Mutating a nanobody against a Bradyrhizobium cold shock domain protein

A proline, its side chain closed into a small nonpolar ring, sits in a strand of the target, a cold shock domain-containing protein from Bradyrhizobium. It shares the site with a tyrosine, several valines and isoleucines, and a few charged residues. All the structures and binding outcomes that follow come from computation, and none has been measured.

Target sequence: MTKIGEVKSWNDERGFGFLRVDGYDIFCHASALPRGTTKLQVGVHVGFEVGINERTGKPMATNVRRIVANQLPVYSRPRPPDRRGVCRRGFTLGACHQ

Starting nanobody: QVQLVESGGGLVQAGGSLRLSCAASGSISNILQRGWYRQAPGKQRELVAAIILRTIIYYADSVKGRFTLSRDNAKNTVYLQMNSLKPEDTAVYYCNVLKGRDYWGQGTQVTVSS

Predicted starting complex, target first:
Amino acid sequence: MTKIGEVKSWNDERGFGFLRVDGYDIFCHASALPRGTTKLQVGVHVGFEVGINERTGKPMATNVRRIVANQLPVYSRPRPPDRRGVCRRGFTLGACHQ
Amino acid sequence: QVQLVESGGGLVQAGGSLRLSCAASGSISNILQRGWYRQAPGKQRELVAAIILRTIIYYADSVKGRFTLSRDNAKNTVYLQMNSLKPEDTAVYYCNVLKGRDYWGQGTQVTVSS
């Protein structure tokens, strides 16, 4: 199940940070980032899945990827002018097409 | 600042069932993870089952299909229903809450005899 979070902190020297999702902070190690990406900027939105660190049993982010603004939930974006070809008044989102 | 009270452990024959309970109190809003760990003699503590982000339920592979995690939000309690118990399930079971840091119950012994 894919979650959307905001990068709250990133320690570039140590290669980890925390993602804020639904009022929680989830650990994110640099190894969960796409190849060629070694850090995240604070304030960036990302999609990810929740995994378990097998040694500790603690939750961590996996398969992390940057999310552009037009992929955010409708309640997170300003309402655009009404346009033909979208399912309702608002930004075009995956939830809108469901 | 989180207090956890466990109950429900005991001795049971293989194939039997037990239900563990863990009531939480104190500062219990916005819990990242809550559930159960276990530790057998000579082994490291392992996660058995957990609720993460209020919605994601995880089970260790060794207990899938036999154990069920559930909750009663009105009582701030989580339950671990353990069915088809095996001798290898013998351990001290610990209720756990992760909220900034780990909070642990006192532990309850589960012993499964052959």

Residues are numbered sequentially along each chain, not by an antibody scheme. At the start, binder L32 in CDR1, I52 in CDR2 and L98 in CDR3 gather around the proline, target P59. CDR2 also covers target K3, V21, Y24, I26, V50 and I52 (both chains have an I52). The starting nanobody is the first running best, and each candidate is built from the running best and compared with it.

The first candidate combines N30K in CDR1 with L53I, R54P and Y58H in CDR2, for a large predicted loss. Originally, binder L53 rests against target K3, V21, Y24 and I26, R54 hydrogen bonds to target Y24, N30 grazes that tyrosine, and Y58 meets target I52. The mutant cannot be placed reliably. Proline may distort CDR2, but the four mutations cannot be separated.

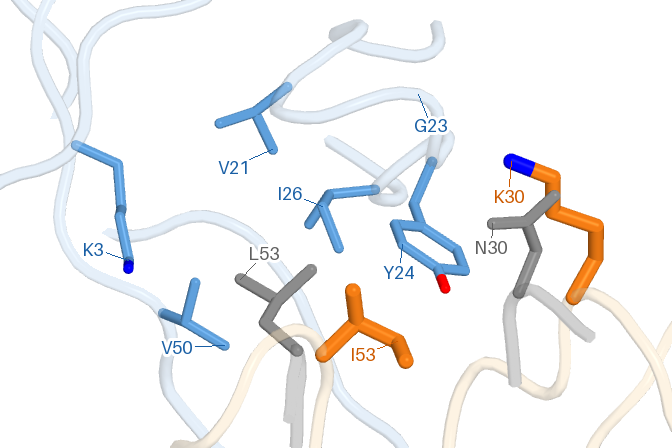
L53I and N30K near target K3, V21, Y24 and I26, with old side chains in gray, new ones in orange and target residues in blue. Only one of the repeated predictions is pictured each time, with dashes for its possible hydrogen bonds; the text counts only contacts that most of the models share.

R54G alone leaves predicted binding about the same. The arginine lies against target Y24 and hydrogen bonds to it, whereas glycine hardly reaches it. Elsewhere, binder L98 picks up target K58. The arginine's contacts seem dispensable, but with no gain the mutation is not kept.

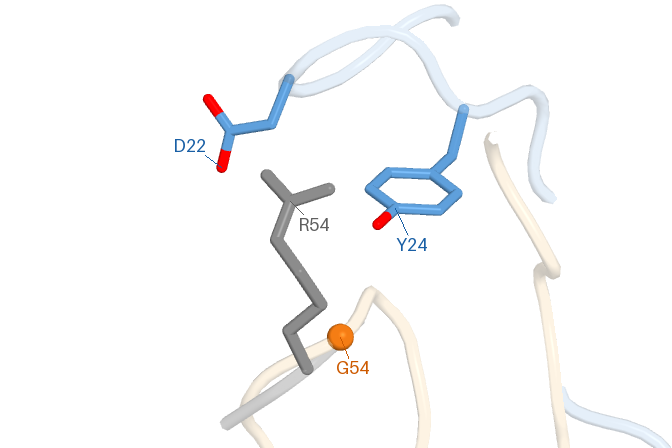
R54G beside target D22 and Y24.

Joining R54G to the CDR1 mutations I28T, Q33K and R34M also brings no real predicted change. Lysine keeps the glutamine's hydrogen bond to the backbone of target G57 and adds contact with P59, while binder positions 28 and 34 remain without steady partners. Binder Y58 gains a hydrogen bond to target E54, but framework Y37 loses its bonds to the backbone of target T56 and G57. These shifts may cancel, and the running best stands.

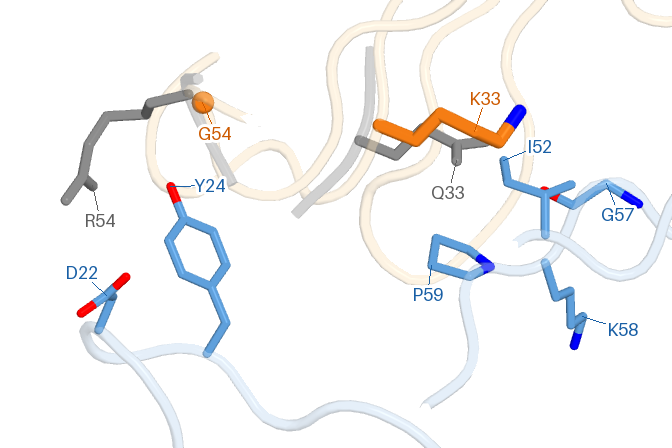
Q33K and R54G with target Y24, G57, K58 and P59.

Y58V gives a predicted loss. Valine still touches target I52, as the tyrosine does, though binder L53 loses contact with target V21. A short branched side chain probably covers the target isoleucine less well than a broad ring, and the tyrosine stays.

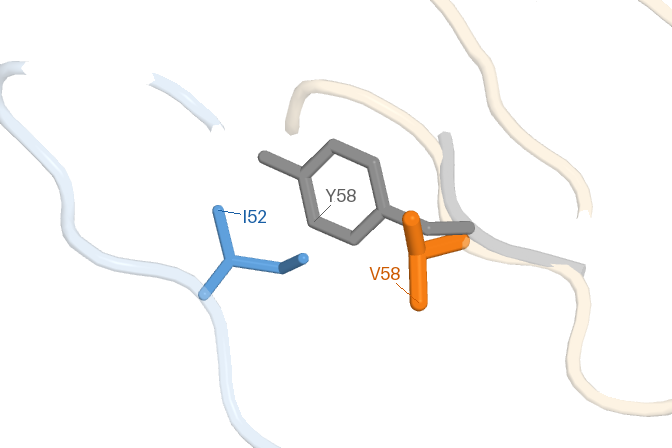
Y58V next to target I52.

With D102Y in CDR3, the result is a predicted loss. The aspartate forms a salt bridge with target K58. Tyrosine instead leans on that lysine and hydrogen bonds to the backbone of target T56, while binder Y37 loses its bond to target G57. The cost could come from the missing charge or from accommodating the ring. D102 is retained.

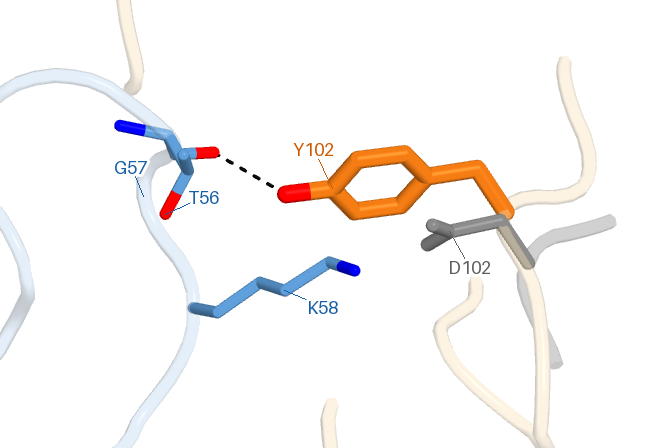
D102Y with target T56, G57 and K58.

The next candidate carries I31V, L53A, Y58Q and N96I, spread over all three CDRs, and is set aside as a predicted loss. Alanine reaches only target Y24, giving up the leucine's contacts with K3, V21 and I26. Glutamine still meets target I52, and binder V31 and I96 only brush the target. Uncovering the nonpolar patch is a plausible cost, though this candidate does not isolate it.

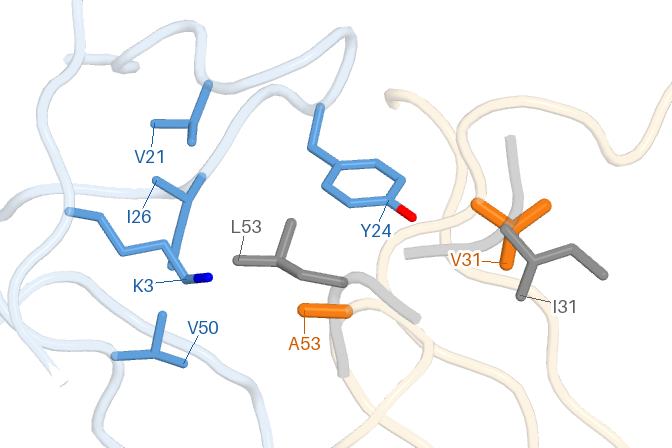
L53A and I31V near target K3, V21, Y24 and I26.

L53M produces a predicted gain and becomes the running best. Methionine keeps the contacts with target K3, V21 and Y24 but drops I26, and binder I52 now reaches target I52. Being unbranched and flexible, methionine may let CDR2 settle more comfortably on these strands while still offering them a nonpolar surface.

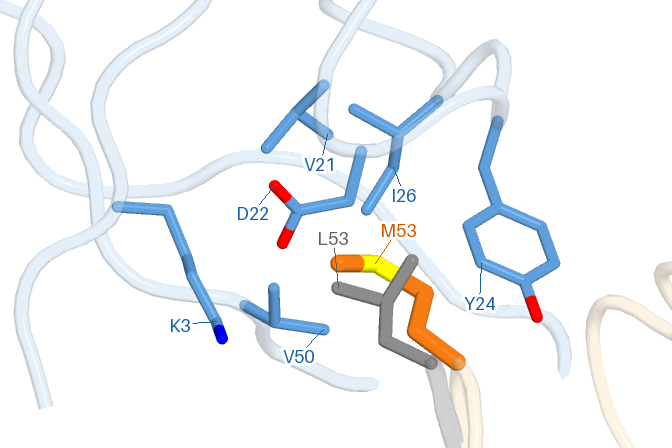
L53M among target K3, V21, Y24 and I26.

Adding I28T, Q33M, R34M and T55E yields a predicted gain, and all four are carried forward. In CDR2, threonine scarcely reaches target K3, whereas glutamate forms a salt bridge with it, despite lying near the like charge of target D22. Binder M33 trades the hydrogen bond to target G57 for nonpolar contact with P59, and binder Y37 loses its bond to target T56. Positions 28 and 34 of the binder still make no steady contact, so Q33M and T55E are the likelier contributors, but neither is tested alone.

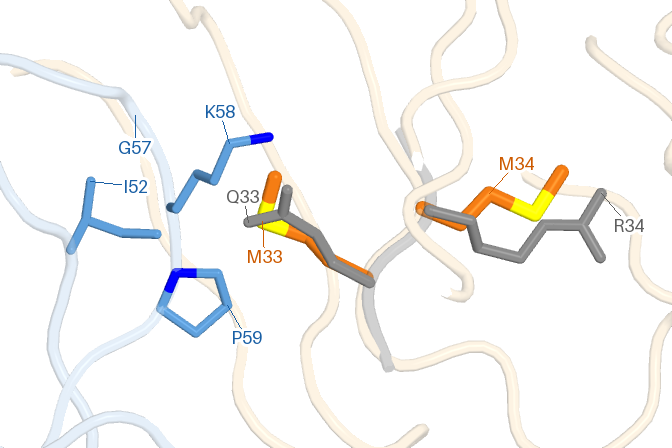
Q33M and R34M with target I52, G57, K58 and P59.

On this running best, D102P makes little predicted difference and is not adopted. The salt bridge to target K58 disappears, and proline makes no lasting contact in its place. The bridge therefore looks optional, which suggests that D102Y suffers more from its bulky ring than from losing the charge, although the two backgrounds differ.

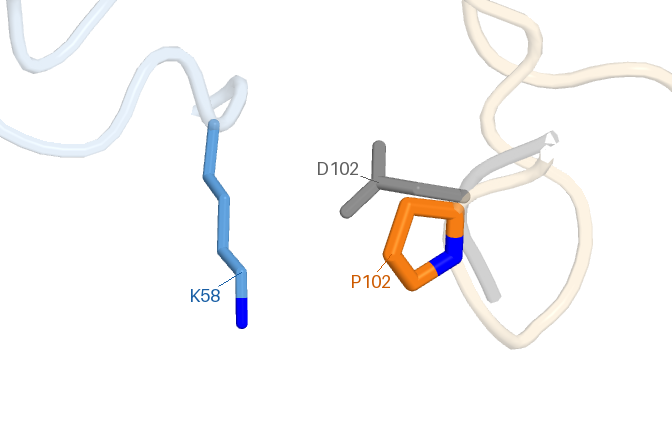
D102P beside target K58.

Together, I31R, R54Y, I56F and L98I cause a large predicted loss and are discarded. The new CDR2 rings actually add contacts: Y54 lies against target Y24, and F56 reaches target K3 as well as V50. Binder R31, like the isoleucine before it, only skims target Y24, while I98 loosens the leucine's contact with target P59. These contacts do not readily explain so large a drop.

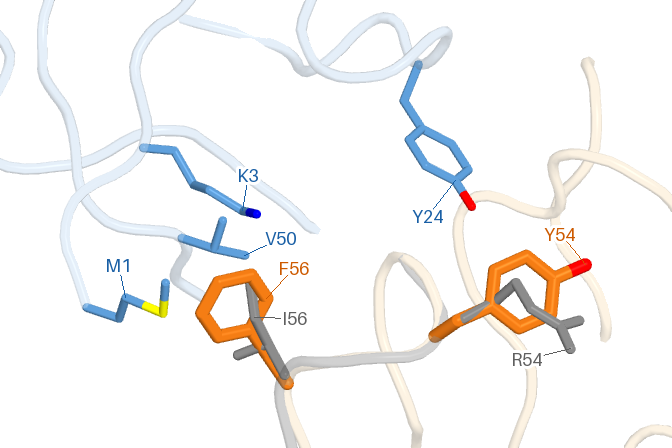
I56F and R54Y with target M1, K3, Y24 and V50.

M53L, a return to the original residue, comes out as a predicted loss. Methionine in the running best contacts target V21, Y24 and I26. Leucine touches those and K3 too, and binder L32 gains target I26. A longer list of contacts evidently need not mean a better fit. Methionine is now favored in two backgrounds, and it stays.

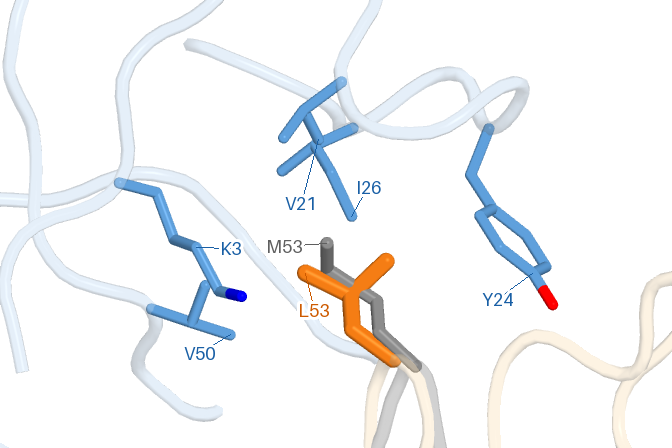
M53L near target K3, V21, Y24 and I26, with the old binder laid onto the new pose.

L32W in CDR1 leads to a large predicted loss. Leucine spans target Y24 and P59, whereas the tryptophan mutant has no dependable placement from which to read contacts. The double ring is probably too big for the space the leucine fills, and L32 is kept.

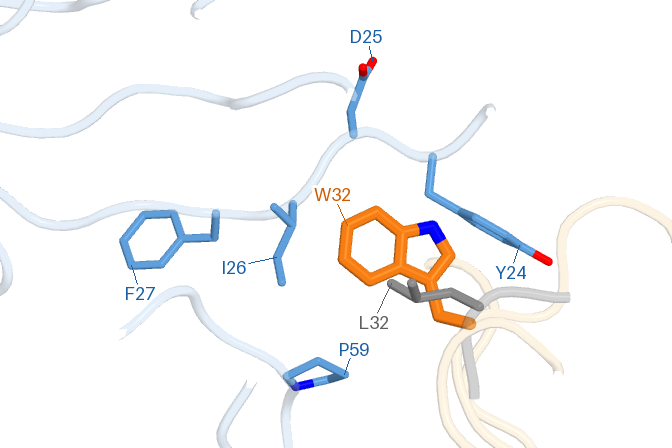
L32W with target Y24, I26 and P59.

For L98F in CDR3, the prediction is essentially unchanged. Leucine rests on target P59, while phenylalanine lies against neighboring K58, whose long hydrocarbon stem can suit a ring. This position seems to have more room than binder position 32, but the running best keeps its leucine.

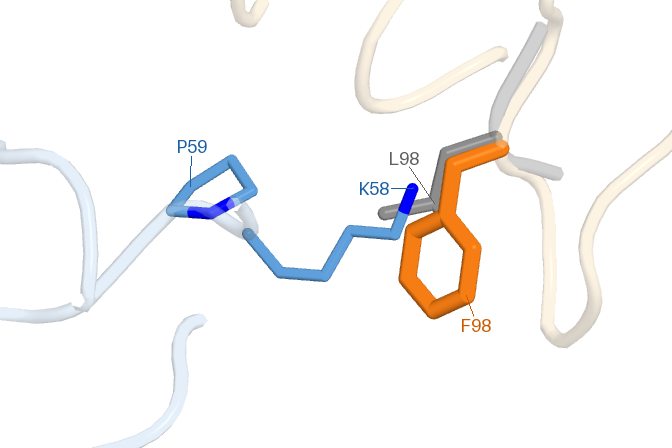
L98F beside target K58 and P59.

Y58Q, now on its own, registers a predicted loss and is dropped. Both side chains touch target I52, so a change of partner cannot account for it. As with valine, the inference is that a smaller side chain, here also a polar one, is a poor substitute for the ring.

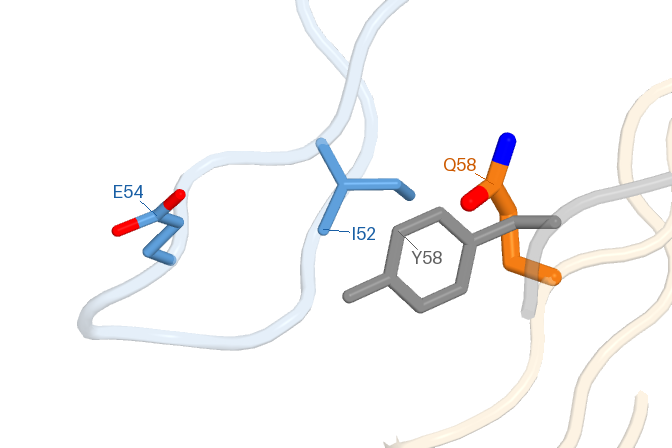
Y58Q near target I52 and E54.

A candidate with I31L, L32V, L98A and D102K shows a large predicted loss. It has no trustworthy pose, so only the old contacts offer clues. Two binder leucines that meet target P59 are shortened, and a positive charge replaces the aspartate paired with target K58. Lost packing and repulsion are both plausible causes, and none of the mutations is kept.

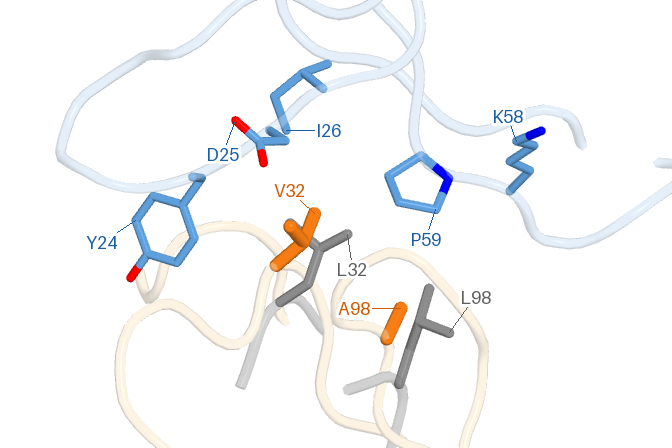
L32V and L98A with target Y24, I26, K58 and P59.

Changing CDR2 with I52L, M53Y, I56V and Y58M results in a large predicted loss. In the running best, these residues collectively cover target V21, Y24, I26, V50, I52 and P59, but the mutant's position is uncertain. All the replacements are largely nonpolar, which suggests that shape matters here as well as hydrophobicity. The running best is unchanged.

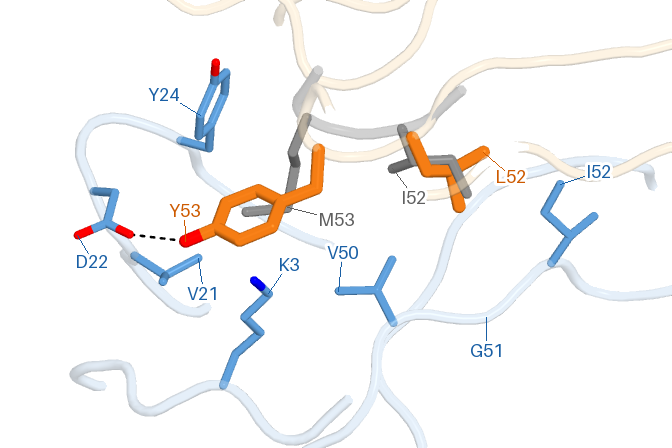
M53Y and I52L near target V21, Y24, V50 and I52.

The single binder mutation I52N incurs a large predicted loss. The isoleucine sits against target V50, I52 and P59, and with asparagine no convincing complex emerges. An amide among those nonpolar side chains would probably shed water without finding new hydrogen bond partners. The isoleucine remains.

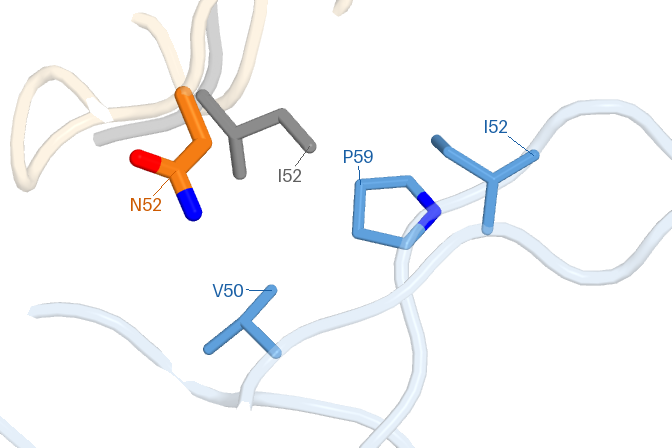
I52N with target V50, I52 and P59, the variant laid onto the earlier design's pose.

Y58L amounts to a predicted loss and is not retained. Leucine preserves the contact with target I52, and binder M53 gains target K3. Since valine, glutamine and leucine all touch the same isoleucine and all fall short, tyrosine's size or flat ring seems to matter, though a role for its hydroxyl is not excluded.

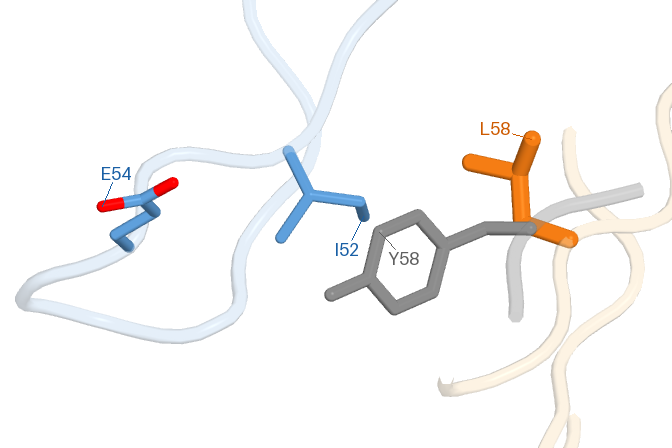
Y58L beside target I52 and E54.

The best design overall is the eighth candidate, carrying I28T, Q33M, R34M, L53M and T55E. It represents a large predicted gain over the start, with moderate confidence in its modelled interface.

Final nanobody: QVQLVESGGGLVQAGGSLRLSCAASGSTSNILMMGWYRQAPGKQRELVAAIIMREIIYYADSVKGRFTLSRDNAKNTVYLQMNSLKPEDTAVYYCNVLKGRDYWGQGTQVTVSS

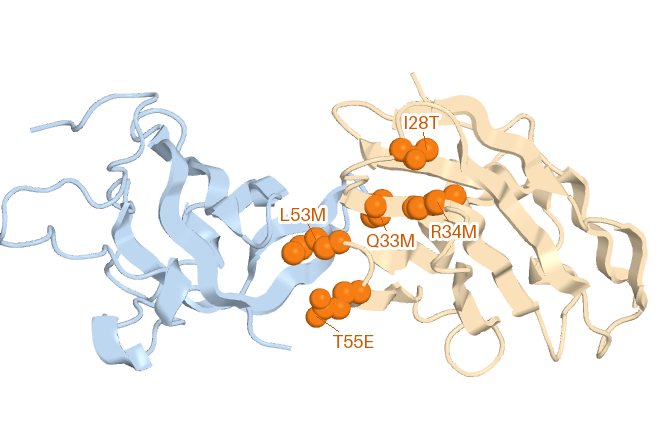
The whole final complex, with the target in pale blue, the binder in pale orange and side chains that differ from the start as orange spheres.

Against this target, the predictions favor a closely fitted nonpolar surface laid over its strands. Binder L32 spans target Y24 and P59, and binder I52 covers target V50, I52 and P59. Methionine is preferred to leucine at binder position 53, facing target V21, Y24 and I26, and tyrosine is the best residue tried at binder position 58, facing target I52. Binder M33 on target P59 and E55 opposite target K3 are favored as part of a group, with their separate contributions unknown.

The predictions tolerate glycine at binder position 54, phenylalanine at 98 and proline at 102, so not every hydrogen bond or salt bridge appears necessary. In the binder, they argue against tryptophan at 32, a polar amide at 52, smaller nonaromatic side chains at 58 and tyrosine at 102.